Changes to a nanobody modelled against an actinomycete acetyltransferase

The target is an acetyltransferase from Actinomycetes, possibly a single domain of it: MGEQKERMLRGELYRDNDPELEAERERAQRLCDEFNRSEAGERAGREATLRALLGKFGEGSWIRPRFQCDYGYLIEIGTNSFLNFDAILLDCAPISIGNDVSIGPRCQLLTALHPMEDHELRRQRWETAAPIRIGNNVWFGGGVIVCPGVTVGDDTVVGAGSVVTRDLPPKVFAAGNPARVIREL

The starting nanobody, numbered sequentially along its chain, was: QVQLVESGGGSVQAGGSLRLSCAASGYTGILLLVGWFRQAPGKEREGVAALSVLFGSTYYADSVKGRFTVSLDNAKNTVYLQMNSLKPEDTALYYCAASTEYGSAKLNPELYDYWGQGTQVTVSA

Backbone model:
């Protein structure tokens, strides 16, 4: 394991143009391409591709194509969870999705961070990332965006089109950009 | 090179408990999986328990669920296996293993790059 991958996995500043990281993203892209080119009804083939791509793909879970991610092995999905069309998981840090989760179409889980204040570090393509955790029995409406480092508690519902910039407690309905807790469930 | 050293093995009567330890040293990278495997005489090596360093999640063989607990002390770089309610069929040579690779088959020995020399556990009826 090279220095840049170690930095990435520690959540430190790293350079993503590293040959090891490029090769890992290329592997993930080939598996995503295979999955996304599969035909309807190829359930066993799709499942095998997702199990080769993802760090965990629990029993009873399914994903509708198209699906995109950076590394794949930094994604764990529990049991009986569902990702609808056009999910994007930027897994430069761990992304965990629990059991019985329903993710609406065009949702994005974005772990990647670029320097905001240091314009030169950003120009030089230094990055960091922060993990995302989605609890059990969570429902996202379509078009939800989750920002880096966010945890969404168990049994929480997020309204369509929301941008989740901070942790959400369990058992709430939240919505908006930025998302706010609207009521307890 | 990663070096893994097991300790805590021994003899115990059925129903008893043991705690195995595995000290990891000699590495400059990140270990992504740590696990415990066992091999009884005349049998193939089998996965017992694993811990994901990335996610903190644990995985167990069906034969040990509810009886064994894997844990990690990051400050000591030490992996533990707490074995409770031991049975004669748990008698085996127990190996600590670690991987710099991450994959879905957490209890598959082929996923693991580094292996300890093993510590014997003997459970008498």
């Amino acid at each position: 394991m090279g220095e840049q991958k170690e930095r990435m996995l520690r959540g430190e500043l790293y350079r993503d143009n590293d040959p090891e990281l490029e090769a890992e993203r290329e592997r993930a892209q080939r598996l995503c391409d295979e999955f996304n080119r599969s035909e309807a009804g190829e359930r066993a083939g799709r499942e095998a591709t997702l199990r080769a791509l993802l760090g965990k793909f629990g029993e009873g879970s399914w994903i509708r194509p198209r699906f995109q991610c950076d590394y794949g092995y930094l994604i764990e999905i529990g049991t009986n969870s569902f990702l609808n069309f056009d999910a994007i998981l930027l897994d430069c840090a761990p992304i965990s999705i629990g059991n019985d989760v329903s993710i609406g179409p065009r949702c994005q889980l974005l772990t990647a961070l670029h320097p905001m204040e240091d314009h030169e570090l950003r120009r030089q393509r230094w990055e960091t990332a922060a993990p995302i955790r989605i609890g059990n029995n969570v429902w996202f409406g379509g078009g939800v965006i989750v920002c880096p480092g966010v945890t969404v508690g168990d049994d929480t519902v997020v309204g369509a089109g929301s941008v989740v910039t901070r942790d959400l407690p369990p058992k709430v309905f939240a919505a908006g950009n930025p998302a706010r807790v609207i009521r307890e469930l | 090179q990663v070096q893994l050293v097991e300790s805590g093995g021994g003899s115990v009567q059925a129903g008893g408990s043991l705690r195995l330890s595995c000290a990891a040293s000699g590495y400059t990278g990140i270990l992504l999986l740590v696990g415990w495997f066992r091999q009884a005489p005349g049998k193939e090596r089998e996965g017992v328990a694993a811990l994901s360093v990335l996610f903190g999640s644990t995985y167990y063989a069906d034969s040990v669920k509810g009886r064994f607990t894997v844990s990690l002390d990051n400050a000591k770089n030490t992996v533990y296996l707490q074995m409770n309610s031991l049975k004669p069929e748990d008698t085996a040579l127990y190996y600590c293993a670690a991987s710099t690779e991450y994959g879905s088959a957490k209890l598959n020995p082929e996923l693991y790059d580094y292996w300890g020399q093993g510590t014997q556990v003997t459970v008498s009826a």

All structures and binding effects described here were predicted by computation, and none is an experimental finding.

1. The first trial made the change G29R in CDR1, and the modelled interaction got weaker than in the starting design, which served as the reference. The glycine had only grazed E6 and R10 on a target helix. Arginine lay against E6 without forming a salt bridge. Binder L32 gained contact with target L9, but binder I30 lost its contact with R10, which suggests that the long side chain shifted the loop.

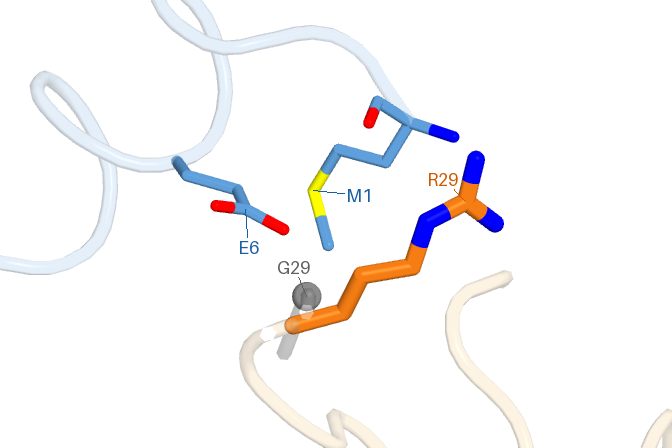
G29R beside target M1 and E6, with the old side chain in gray, the new one in orange and target residues in blue. Dashes in these pictures mark polar contacts in a single prediction; a bond that most other predictions lack is treated as absent in the text.

2. K106R, in CDR3, was predicted to weaken binding. The lysine had made a hydrogen bond to the backbone of target G55 and a salt bridge with target E76. Arginine kept the hydrogen bond but lost the salt bridge, and binder Y102 came away from G55. A new contact between binder L54 and target P94 did not compensate. The charge was unchanged, so lysine's length and compact tip probably suited this spot better.

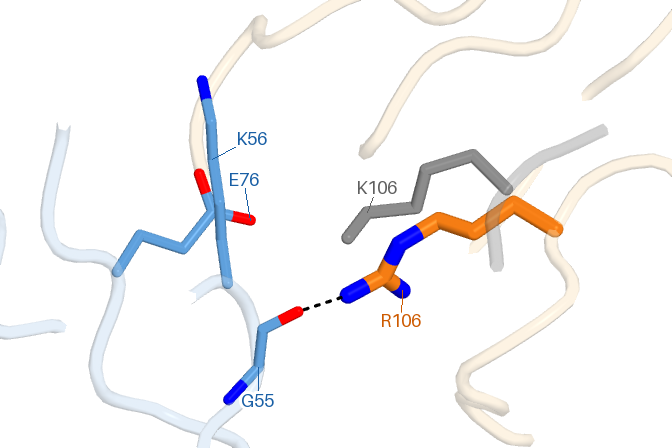
K106R with target G55, K56 and E76.

3. With G29A in CDR1, the nanobody was predicted to bind worse. Alanine only brushed target E6, and binder L32 again picked up target L9. These contacts do not explain the loss. Since both a small and a large side chain fared worse here, the loop may depend on the backbone freedom of glycine.

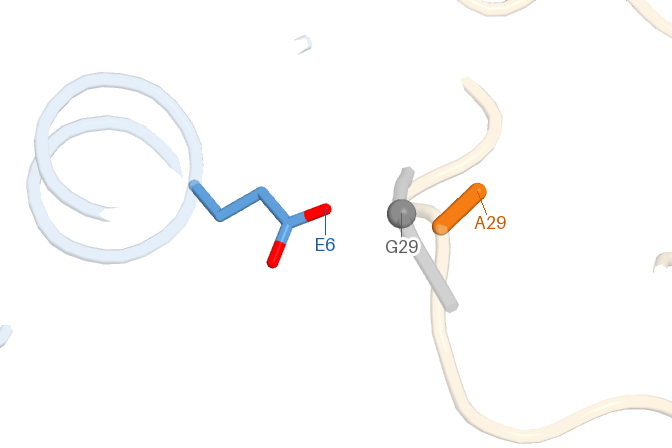
G29A next to target E6.

4. The CDR2 change F55L was predicted to be strongly deleterious. The phenylalanine had rested on target L74, I75, E76, P94 and S96, a patch built from strand and adjoining loop residues. With leucine, the complex could no longer be modelled reliably. Leucine is also hydrophobic, so the patch probably needed the reach and broad, flat face of the ring.

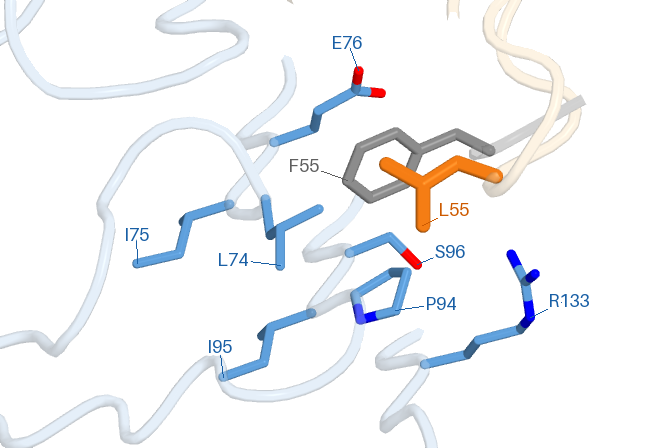
F55L among target L74, I75, E76, P94, I95, S96 and R133.

5. S104N, in CDR3, was predicted to strengthen binding, and this design became the reference. The serine had made only glancing contact with target R51, L54 and G55. Asparagine settled against target R51 and K56 and formed a hydrogen bond to the backbone of target F57. Its longer side chain ends in an amide that can both donate and accept hydrogen bonds, which likely suited the exposed backbone of this loop.

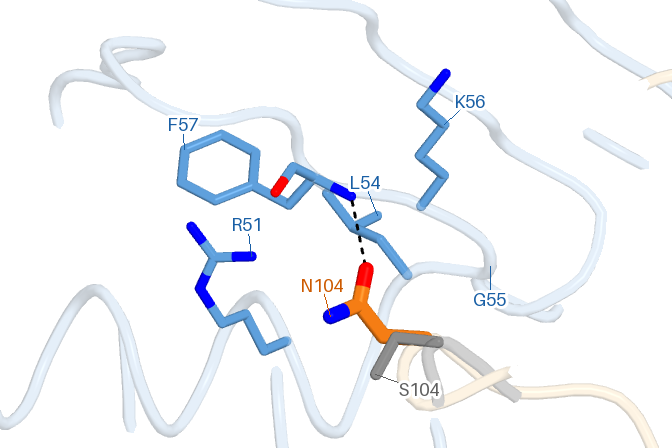
S104N with target R51, L54, G55, K56 and F57.

6. G103Y, at the adjacent CDR3 position, made the modelled interaction weaker. The glycine had lightly touched target L54 and G55, whereas tyrosine found no lasting contact. Binder N104 lost its hydrogen bond to the target F57 backbone, binder K106 lost its salt bridge with E76, and binder L54 left target L74. The ring seems to have unsettled its neighbours while adding nothing itself.

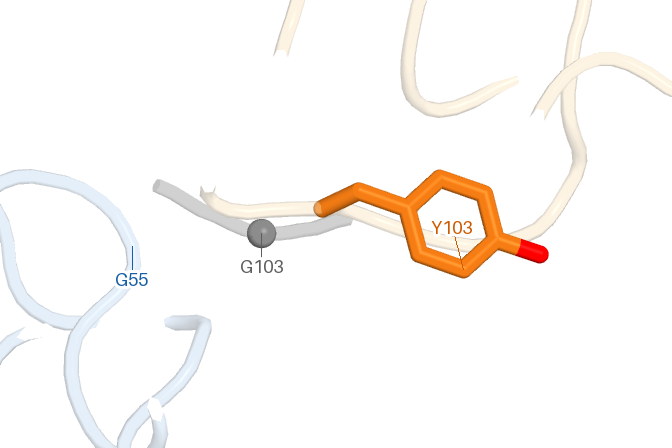
G103Y near target G55.

7. F55P, in CDR2, was predicted to weaken binding greatly. As with leucine, no reliable binding arrangement emerged. Proline cannot span the target surface from L74 to S96 that phenylalanine had covered, and it also constrains the backbone. Both replacements removed the aromatic ring, making that the likeliest shared cause.

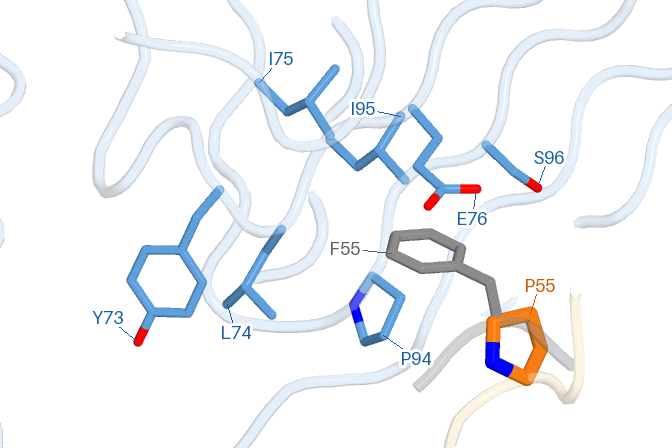
F55P laid onto the reference pose, with target Y73, L74, I75, E76, P94, I95 and S96.

8. The CDR3 change G103Q was predicted to be deleterious. Glutamine held no persistent contact with the target, and the losses matched those seen with tyrosine: binder N104 from the F57 backbone, binder K106 from E76 and binder L54 from L74. That such different side chains had the same effect suggests the loop needed glycine's small size or flexibility to position its neighbours.

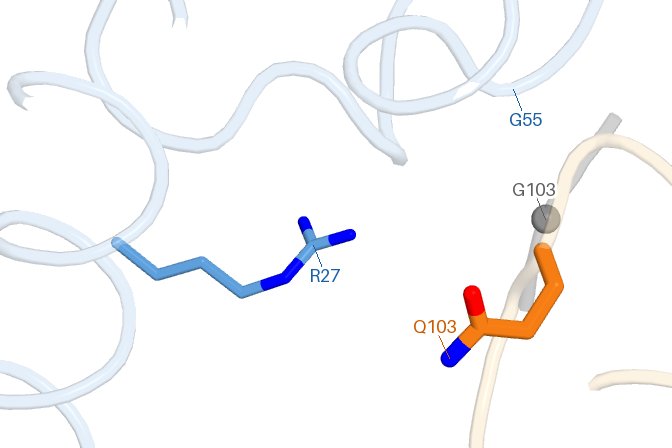
G103Q with target R27 and G55.

9. With L31F in CDR1, the modelled interaction got stronger, and the change was carried forward alongside S104N as the new reference. Neither leucine nor phenylalanine made steady contact with the target, so the contacts do not account for the gain. The larger ring may have supported the loop from within the nanobody, but that is conjecture.

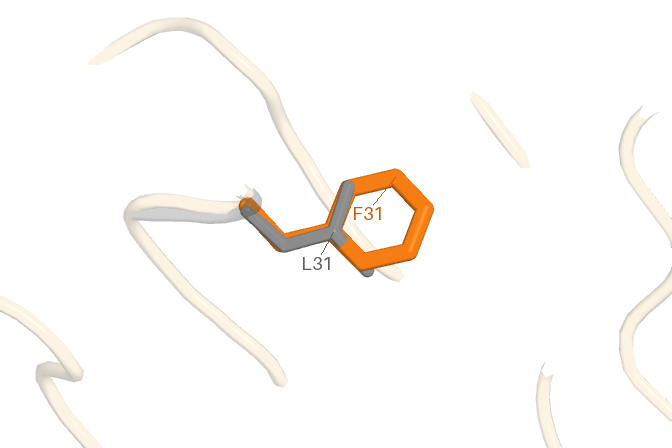
L31F, with no target residue close enough to be drawn.

10. L111Q, late in CDR3, was predicted to bind worse. Neither residue engaged the target directly, yet contacts elsewhere disappeared. Binder L54 left target L74, binder Y102 no longer lay against E76, and binder N104 lost a hydrogen bond it made in the reference to the backbone of target L54. In this design, the leucine may have helped hold CDR3 in shape.

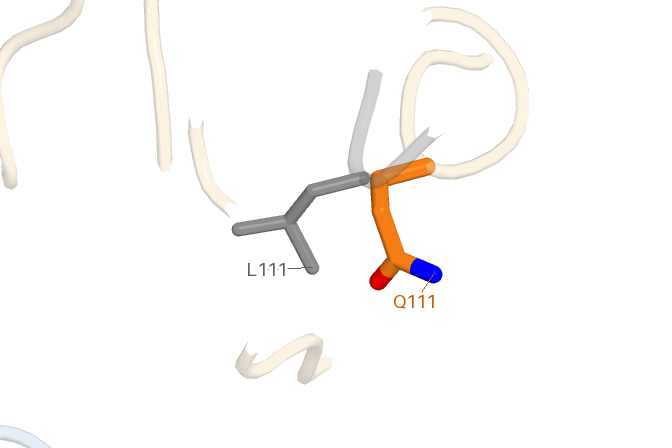
L111Q, with no target residue near enough to appear.

11. S57N, in CDR2, was predicted to weaken binding. In the reference, the serine formed a hydrogen bond with target E76, and asparagine did the same. However, binder Y59 and N104 both lost contact with target K56. The bulkier amide probably preserved the bond only by displacing nearby residues, whereas a short hydroxyl side chain fitted more easily.

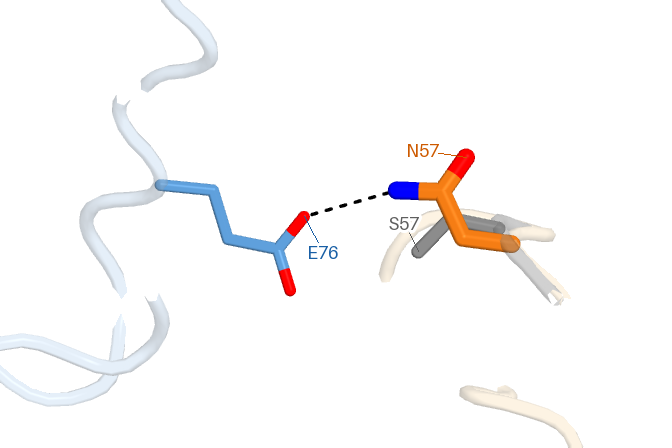
S57N beside target E76.

12. The CDR1 change I30L was predicted to be roughly neutral, and the reference was kept. Isoleucine had lain along E6, L9 and R10 of the target helix. Leucine touched only L9, which binder L32 now reached as well. Binder N104 also lost its contact with target K56 and its hydrogen bonds to the backbone of target R51 and L54. The contacts do not show why these losses cost so little.

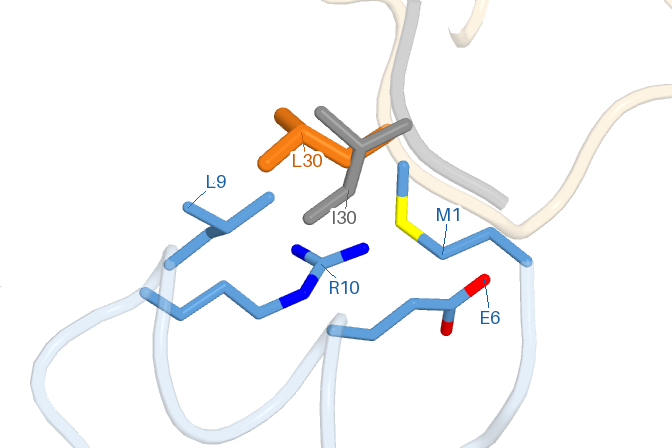
I30L with target M1, E6, L9 and R10.

13. With Y102N in CDR3, the nanobody was predicted to bind better, and this became the reference. The tyrosine had lain against target G55, Y73 and E76, with a hydrogen bond to E76. Asparagine kept that bond and the G55 contact, and added a hydrogen bond to the Y73 backbone. Binder S52 gained a hydrogen bond to E76, binder L32 moved from target M1 to Y73, and binder L54 moved from target L74 to P94. The compact amide probably satisfied the polar groups here while leaving room for its neighbours to settle.

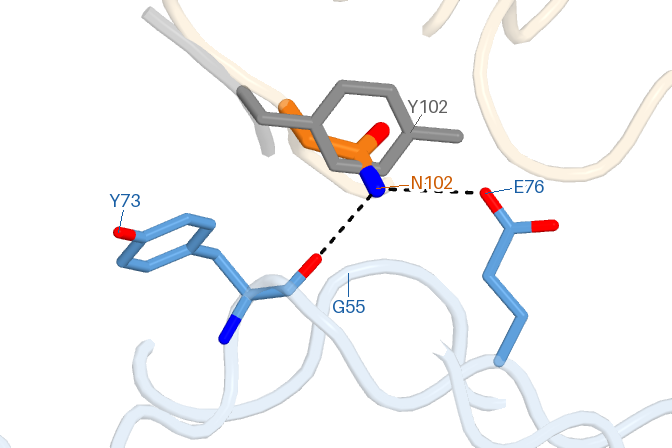
Y102N with target G55, Y73 and E76.

14. Y59T, at the end of CDR2, made the modelled interaction much weaker. The tyrosine had rested against target K56 while forming a hydrogen bond with E76. Threonine did neither, and binder N102 also lost contact with target G55. Although threonine has a hydroxyl, it was presumably too short to reach E76, and it lacks a ring to lay against the lysine's hydrocarbon chain.

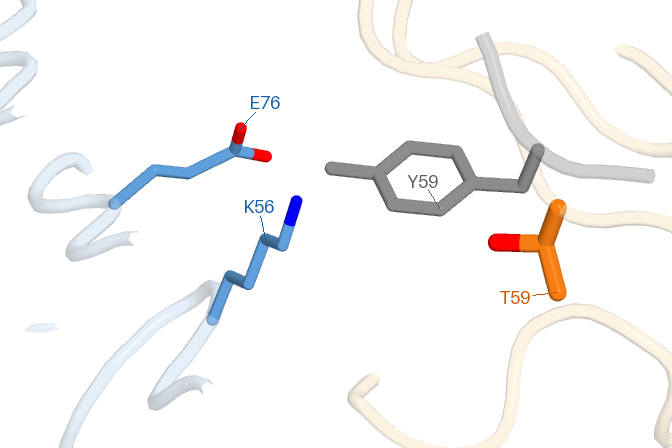
Y59T with target K56 and E76.

15. P109A, in CDR3, left predicted binding about the same and was not adopted. Neither residue had a lasting contact with the target. A hydrogen bond from the backbone of binder T28 to target R10 disappeared at little apparent cost, and the rigidity of proline did not seem essential here.

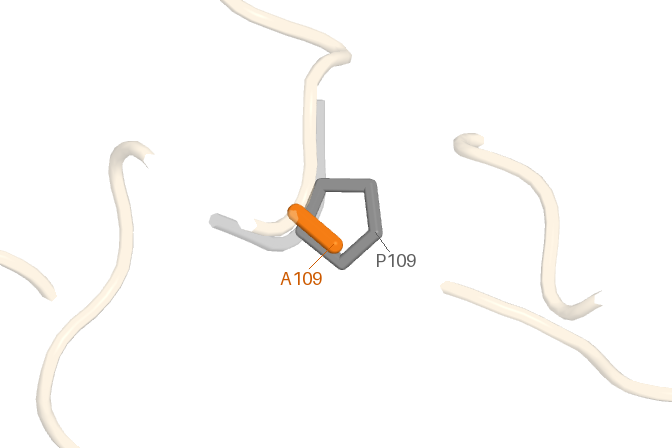
P109A, with no target residue close enough to be shown.

16. L111Q, tried again in CDR3 now that the reference carried Y102N, was predicted to be about neutral and was not kept. The position still made no steady contact with the target, but this time nothing was lost elsewhere. The contrast with trial 10 suggests that the rearranged interface depended less on this leucine.

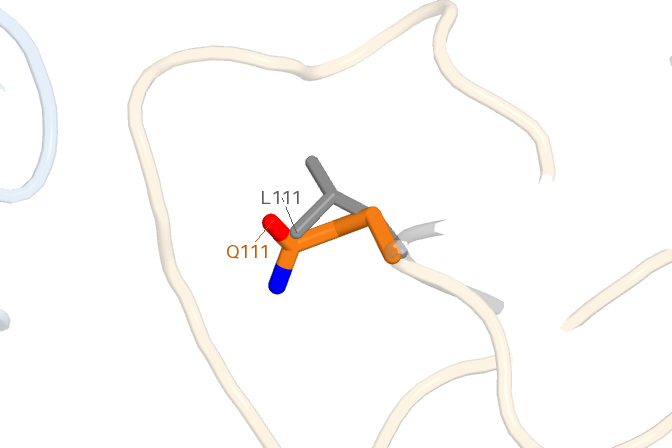
L111Q in the design carrying Y102N, with no target residue near enough to be drawn.

17. N108R, also in CDR3, made no appreciable difference to the modelled interaction, so the reference stood. Neither asparagine nor arginine held a contact with the target, and the rest of the interface was unchanged. The added positive charge apparently had no partner within reach.

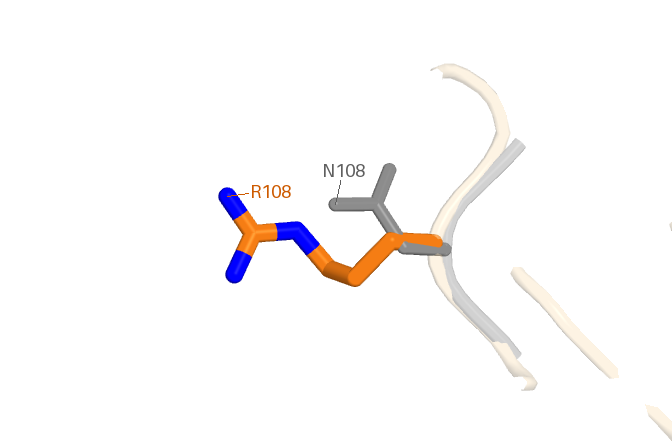
N108R, with no target residue close enough to appear.

The best design was the one from trial 13, carrying L31F, Y102N and S104N. It was predicted to bind far better than the starting nanobody, and its interface was modelled with confidence.

Its sequence was: QVQLVESGGGSVQAGGSLRLSCAASGYTGIFLLVGWFRQAPGKEREGVAALSVLFGSTYYADSVKGRFTVSLDNAKNTVYLQMNSLKPEDTALYYCAASTENGNAKLNPELYDYWGQGTQVTVSA

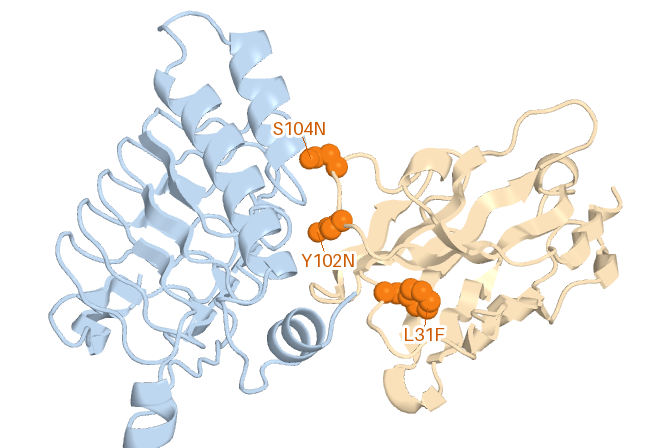
The whole final complex, with the target in pale blue, the binder in pale orange and the side chains that differ from the start as orange spheres.

For this target, the predictions favor aromatic side chains at binder positions 55 and 59. F55 covered the target patch of L74, I75, E76, P94 and S96, while Y59 linked target K56 and E76. Replacing either with a smaller residue caused the largest predicted losses. Target E76 was the polar centre, taking hydrogen bonds from binder S52, S57, Y59 and N102 and a salt bridge from K106. Fit mattered around it, with serine preferred to asparagine at 57 and lysine to arginine at 106.

In CDR3, the predictions favor asparagine at 102 and 104, where compact amides reached the target backbone at Y73 and at R51, L54 and F57, respectively. In CDR1, they favor an aliphatic residue at 30 against the target helix bearing L9, and phenylalanine at 31, although that gain was unexplained. They argue against replacing the glycines at 29 and 103, while the changes tried away from the interface at 108, 109 and 111 offered no predicted benefit.